Binding a putative addiction module antidote protein with an antibody Fv

A tryptophan, the only one in the chain, is the landmark of our site on the target, a putative addiction module antidote protein from Pseudomonadota. It sits in a helix near the N-terminus, offering a broad ring for packing and an NH for hydrogen bonding. All structures and binding outcomes here are computed predictions, with no affinity measurements behind them.

Target sequence: MKTCAKHDDWLMCQLADVEFAAEYLNAASEDEDPASYLAALRKVVEARGGMAFVAEKTNLSRETLYRTLSSRGNPTIRTLNAVLKATGLRFGVSANAS

Starting Fv: VH: EVQLVESGGGLVQPGGSLRLSCAASGFDLEYYYIHWVRQAPGKGLEWVGWIFSLIGRTDYADSVKGRFTISADTSKNTAYLQMNSLRAEDTAVYYCARKSLGIFYWGQGTLVTVSS VL: DIQMTQSPSSLSASVGDRVTITCRASQDIYSSLAWYQQKPGKAPKLLIYSASSLQSGVPSRFSGSGSGTDFTLTISSLQPEDFATYYCQQQFNLILTFGQGTKVEIK

Heavy and light chain residues carry the prefixes H: and L:, and unprefixed residues belong to the target. Numbering is sequential along each chain and follows no antibody scheme. Each step mutates the parent, meaning the best design so far.

At the start, the light chain addresses that tryptophan, W10. L:S32 hydrogen bonds to it, L:F92 rests against it and against C4 and A5, and L:N93 meets C4. In CDR-H1, H:Y31 makes a backbone hydrogen bond to R48 and covers G88, H:Y32 lies against V18 and E19 and hydrogen bonds to the latter, and H:Y33 covers A16. H:L54 and H:I55 both contact F53, with the leucine also reaching T87. H:L101 makes a backbone hydrogen bond to D17 and nestles against E19, F20 and E23.

Step 1. Predicted binding after H:F52M is far better than that of the starting design. This CDR-H2 residue only grazes R48, whether as phenylalanine or methionine. The new contact appears on the other chain, where L:Y30 settles against W10. A flexible side chain in place of a rigid ring may let the Fv seat differently, though the local contacts do not explain the gain. The mutant becomes the parent.

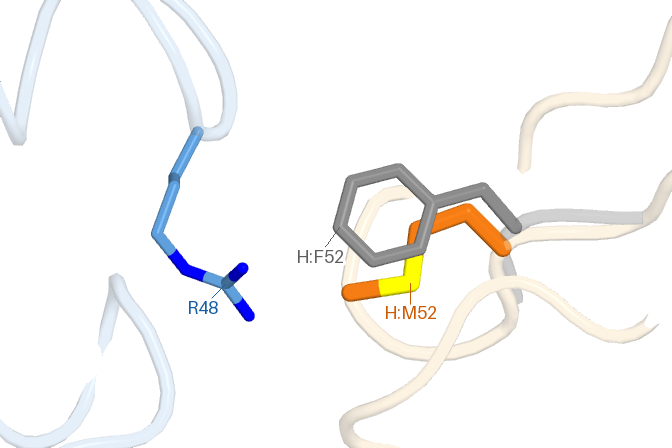
H:F52M beside R48, with the old side chain in gray, the new one in orange and target residues in blue. Throughout, dashed lines are the polar contacts of just the one model drawn; some don't hold up in repeat predictions, and the text doesn't count them.

Step 2. In this model, H:Y31H + H:R57V appears to leave the binder worse at binding the target. The histidine keeps the tyrosine's backbone hydrogen bond to R48 and its contact with G88. In CDR-H2, H:R57 brushes M1 and G49, while the valine brushes only M1. These small differences neither explain the decline nor single out a mutation. The parent stays.

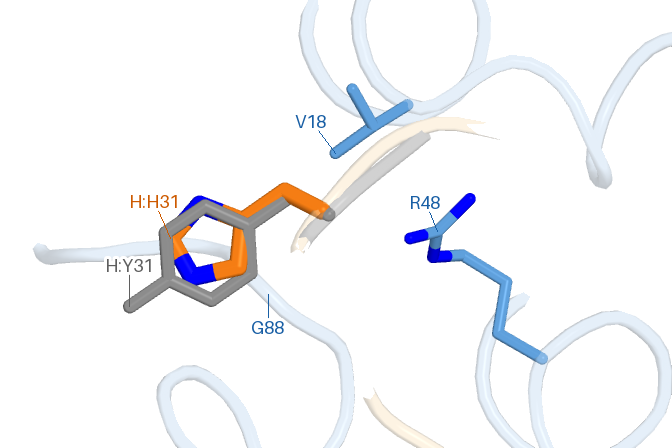
H:Y31H with target residues V18, R48 and G88.

Step 3. The complex bearing L:N93R is likely far looser than the parent's. The asparagine, in CDR-L3, makes only glancing contact with C4 and C13, and with arginine the model cannot place the Fv reliably. So little contact is at stake that its loss hardly explains the result. We learn only that this mutation fares badly in this parent, and it is dropped.

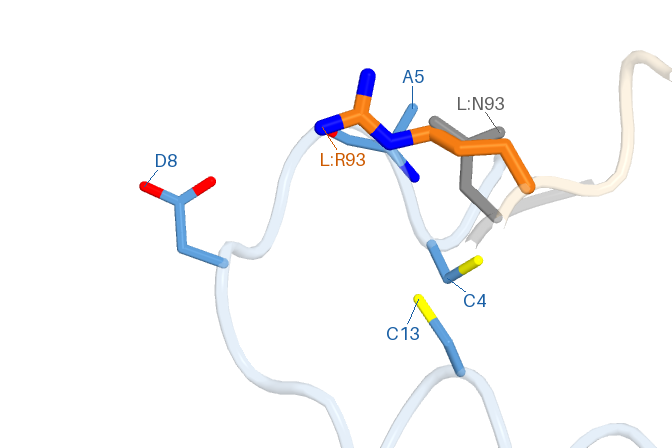
L:N93R with target residues C4, A5, D8 and C13.

Step 4. Owing to H:D28T + H:K99F + L:S32T + L:N93R, the predicted complex strengthens. Position H:28 has no lasting target contact before or after. H:K99 in CDR-H3 skims Q14 and D17, and the phenylalanine only D17. L:S32 in CDR-L1 by now merely skims W10 and Q14, and the threonine only Q14. L:R93 sits firmly against C4, which the asparagine just grazed. The arginine that failed alone is thus accommodated in company, although we cannot say which companion matters. All four mutations carry forward.

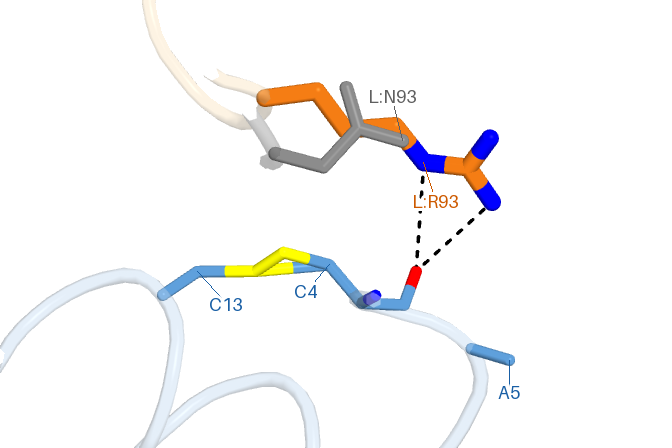
L:N93R with target residues C4, A5 and C13.

Step 5. When H:L54V + L:F92L is introduced into the parent, predicted binding declines sharply. In the parent, H:L54 in CDR-H2 leans on A86 and T87, and L:F92 in CDR-L3 on C4 and W10. The mutant has no dependable pose. Both replacements are hydrophobic but smaller, so lost reach at either end of the site is a plausible cause. Neither is kept.

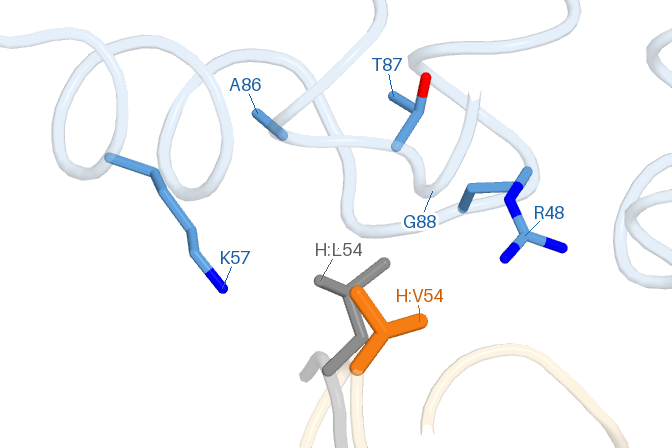
H:L54V with target residues R48, K57, A86, T87 and G88.

Step 6. Modelled binding with H:Y33R + H:I55L + H:R57A + L:Y30M worsens greatly. The set removes the tyrosine rings on A16 and W10, reshapes the side chain against F53, and trims an arginine that hardly reaches M1. No trustworthy pose emerges. Losing two aromatic contacts could account for this, but the four effects cannot be separated. The parent stands.

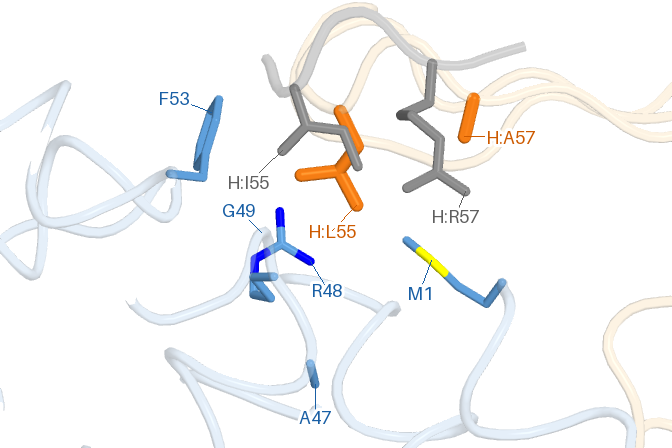
H:I55L + H:R57A with target residues M1, A47, R48, G49 and F53.

Step 7. Predicted binding after H:Y31L + H:Y32K + H:L101N + L:T32S is far worse than that of the parent. The tyrosines cover G88, V18 and E19, and H:L101 in CDR-H3 lies along E19, F20 and E23, whereas L:T32 is marginal at Q14. The mutant's placement is uncertain. Backbone hydrogen bonds can survive substitution, so the likelier loss is side-chain packing, such as leucine's nonpolar fit against F20. The set is discarded.

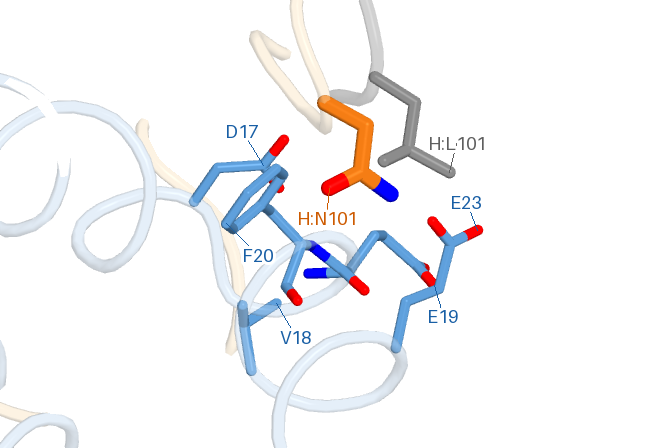
H:L101N overlaid on the parent's pose, with target residues D17, V18, E19, F20 and E23.

Step 8. In this model, H:Y33K appears to leave the binder much worse at binding the target. The CDR-H1 tyrosine covers A16, and the lysine mutant finds no convincing pose. Here the cost belongs to a single mutation. An alanine's methyl group is probably better served by a flat ring than by a flexible, charged chain, which also fits the arginine in step 6. The tyrosine stays.

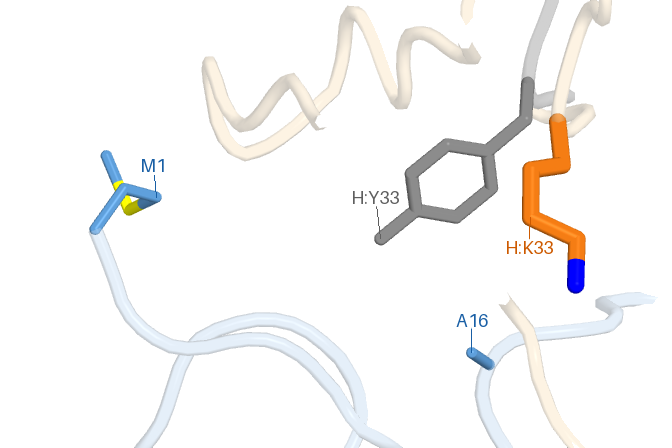
H:Y33K with target residues M1 and A16.

Step 9. The complex bearing H:R57V + L:I95V is likely tighter than the parent's. H:57 grazes M1 as either residue, and L:95 in CDR-L3 makes no consistent target contact. The gains lie elsewhere: H:Y33 now hydrogen bonds to T3, and L:R93 to the backbone of A5 and K6. The smaller side chains may let the Fv settle against the N-terminal loop. Since H:R57V also featured in step 2, its value may depend on context, or H:Y31H may have caused that decline. Both valines join the parent.

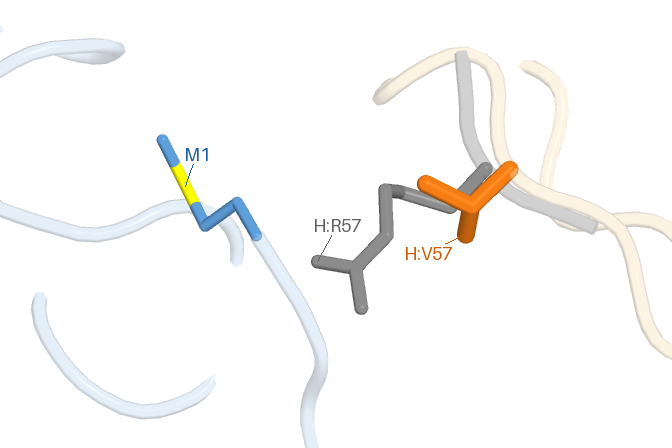
H:R57V beside target residue M1.

Step 10. Owing to H:Y31F + H:I55D + H:L101E + L:R93Y, the predicted complex weakens severely. In the parent, L:R93 hydrogen bonds to the backbone of A5, K6 and D8 and lies against K6 and C13. Tyrosine cannot match that spread of donors. The set also puts carboxylates where nonpolar side chains meet F53 and the acidic E19 and E23, and removes the hydroxyl of H:Y31. With no reliable pose, these remain candidate explanations. The parent is retained.

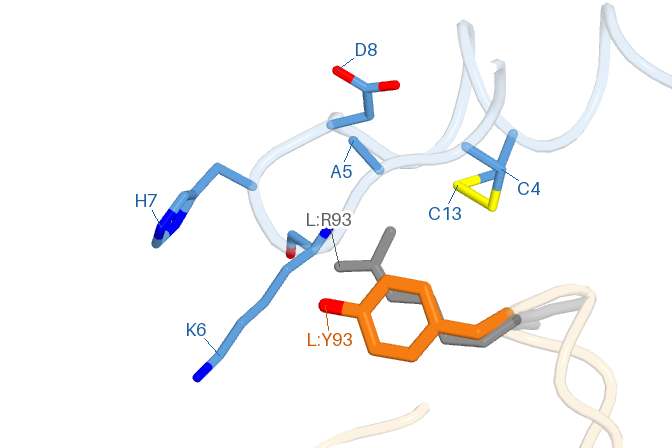
L:R93Y overlaid on the parent's pose, with target residues C4 through D8 and C13.

Step 11. When H:Y32K + L:Y30M is introduced into the parent, predicted binding falls steeply, and the pose is unresolved. Lysine might seem a natural partner for E19, but H:Y32 supplies both a hydrogen bond to it and a ring against V18 and E19. Methionine likewise replaces the CDR-L1 ring on W10. Charge or hydrophobicity alone may be a poor substitute for shape. Both tyrosines remain.

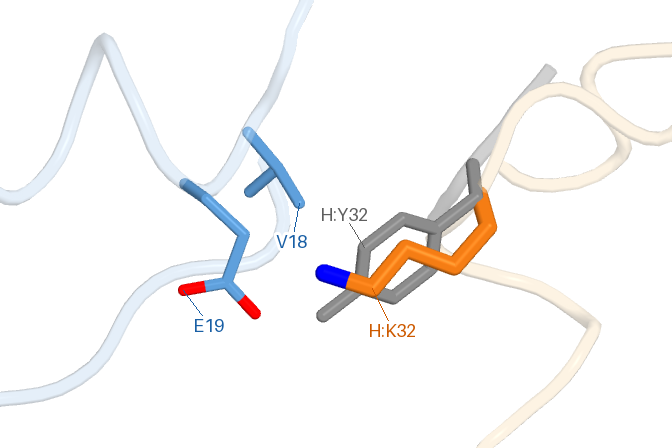
H:Y32K overlaid on the parent's pose, with target residues V18 and E19.

Step 12. Modelled binding with H:L54F + H:F99K worsens markedly. The phenylalanine reaches R48, F53 and T87, where leucine rests only on T87, and the lysine skims Q14 as well as D17. But the Fv shifts. H:Y31 trades its backbone hydrogen bond to R48 for one with V18, H:Y33 trades T3 for the backbone of C13, and H:I55 leaves F53. Extra contact at one position can evidently accompany a poorer overall fit. Neither mutation is kept.

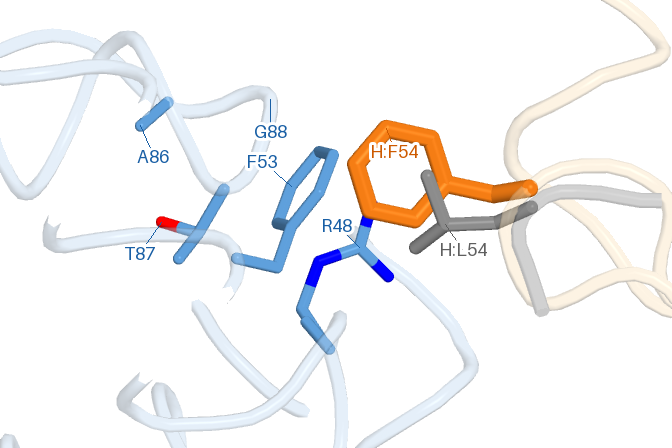
H:L54F with target residues R48, F53, A86, T87 and G88, the parent overlaid on the mutant's pose.

Step 13. Predicted binding after H:S100N + L:Y30L is far worse than that of the parent. H:S100 in CDR-H3 tucks against E19, and L:Y30 against W10. The model offers no firm placement for the mutant. Asparagine may crowd the serine's space, or leucine may cover the tryptophan less well than a ring does. The parent is unchanged.

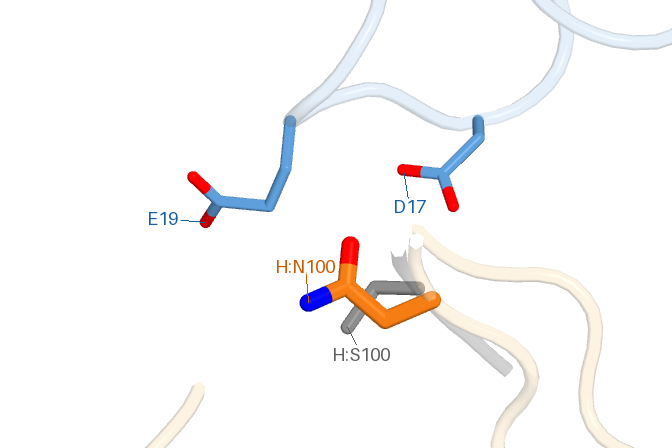
H:S100N with target residues D17 and E19.

Step 14. In this model, H:Y32L + H:F99Y + L:F92L + L:R93I appears to leave the binder far worse at binding the target. H:F99 is only marginally in touch with D17. The other mutations remove the ring and hydroxyl at E19, the ring against W10 and C13, and the arginine's donors to the N-terminal loop. Aliphatic side chains cannot make those hydrogen bonds, which may be why no clear pose results. The set is dropped.

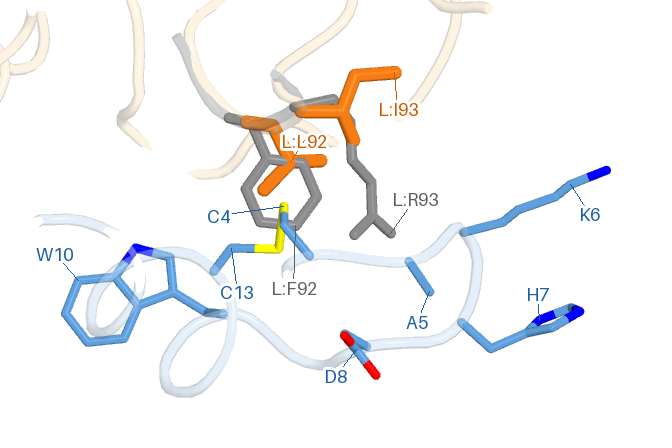
L:R93I + L:F92L overlaid on the parent's pose, with target residues C4 through D8, W10 and C13.

Step 15. The complex bearing H:Y32K + L:Y30E is likely much looser than the parent's. This revisits step 11, with glutamate replacing the ring on W10, and again the pose is indeterminate. The shared lysine could explain both results, but every replacement of L:Y30 so far has also fallen in a losing design. The parent stays.

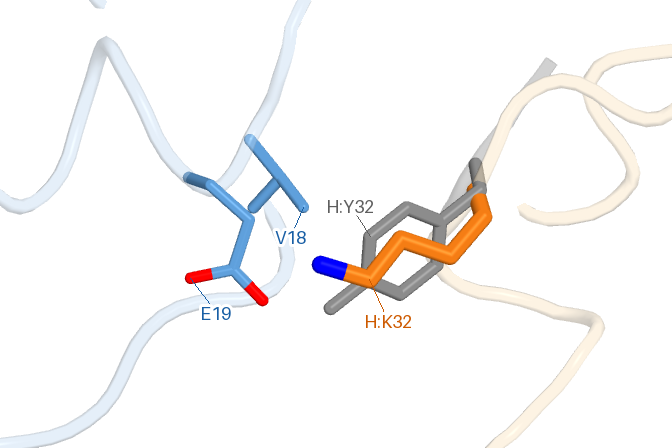
H:Y32K overlaid on the parent's pose, with target residues V18 and E19.

Step 16. Owing to H:Y32F + H:Y33D, the predicted complex weakens drastically, with no credible pose. Phenylalanine keeps the ring that meets V18 but lacks the hydroxyl for E19. Aspartate removes the ring over A16 and is probably too short to reach T3. Step 8 makes H:33 a sufficient suspect, so this pair does not prove that H:32 needs its hydroxyl. Neither mutation carries forward.

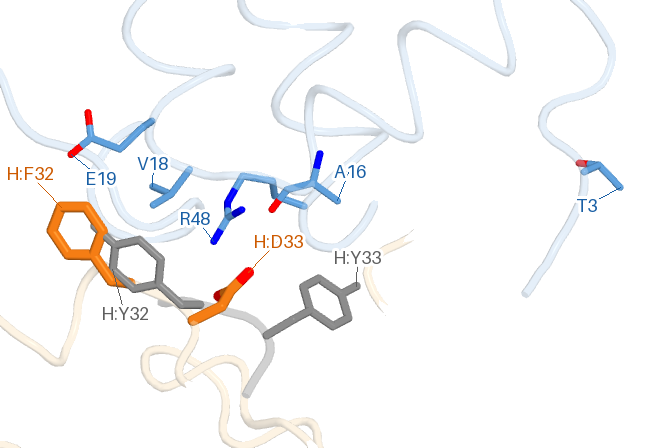
H:Y32F + H:Y33D with target residues T3, A16, V18, E19 and R48.

Step 17. When H:Y32M + H:L54D + L:F92I + L:R93V is introduced into the parent, predicted binding declines heavily. The pose shifts, and H:D54 forms a salt bridge with R48 in place of leucine's contact with T87. H:M32 still meets E19 but loses V18 and the hydrogen bond. L:I92 touches H7 instead of W10 and C13, and L:V93 rests on A5 without the arginine's hydrogen bonds. H:Y31 also lets go of R48, H:Y33 of T3, and H:S100 of E19. The salt bridge apparently cannot repay these losses, and the parent stands.

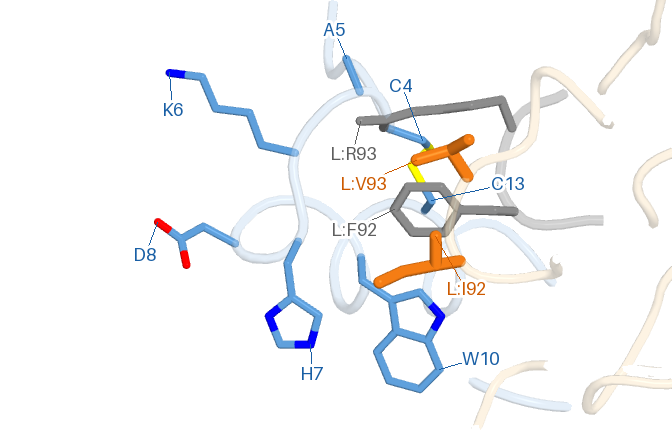
L:R93V + L:F92I with target residues C4 through D8, W10 and C13.

The best design is the one from step 9, carrying H:D28T + H:F52M + H:R57V + H:K99F + L:S32T + L:N93R + L:I95V. It is predicted to bind far better than the starting Fv, although confidence in its modelled interface is only moderate.

Final Fv: VH: EVQLVESGGGLVQPGGSLRLSCAASGFTLEYYYIHWVRQAPGKGLEWVGWIMSLIGVTDYADSVKGRFTISADTSKNTAYLQMNSLRAEDTAVYYCARFSLGIFYWGQGTLVTVSS VL: DIQMTQSPSSLSASVGDRVTITCRASQDIYSTLAWYQQKPGKAPKLLIYSASSLQSGVPSRFSGSGSGTDFTLTISSLQPEDFATYYCQQQFRLVLTFGQGTKVEIK

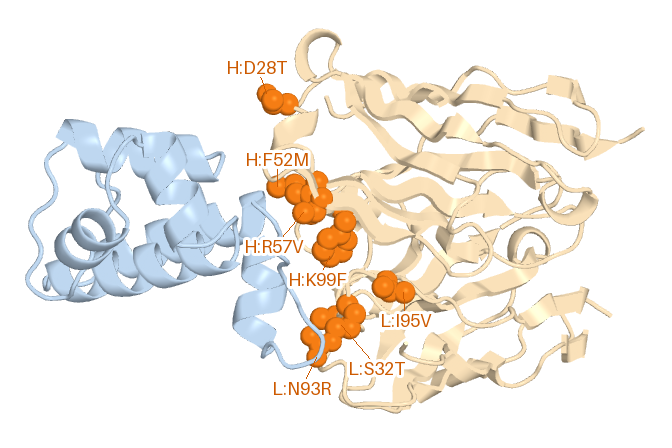
The whole final complex, with the target in pale blue, the binder in pale orange and side chains that differ from the start as orange spheres.

What does this target want? The predictions favor aromatic rings around W10, at L:Y30 and L:F92. Along the N-terminal loop, they favor L:R93 as a long donor to the backbone of A5, K6 and D8, with L:L94 against C4, though the arginine succeeds only alongside other mutations. In CDR-H1 they favor tyrosines: H:Y31 at R48 and G88, H:Y32 at V18 and E19, and H:Y33 at A16 and T3. Medium-sized aliphatic side chains suit T87 (H:L54), F53 (H:I55) and the helix face of E19, F20 and E23 (H:L101), with the small H:S100 beside E19.

The predictions disfavor replacing these rings with charged or aliphatic side chains, resizing H:L54, and putting carboxylates at the nonpolar contacts. Most of that evidence comes from combined mutations, and among the rings only H:Y33 is tested alone. The predicted gains come from mutating positions with little direct contact, notably H:F52M, while the main packing residues stay in place.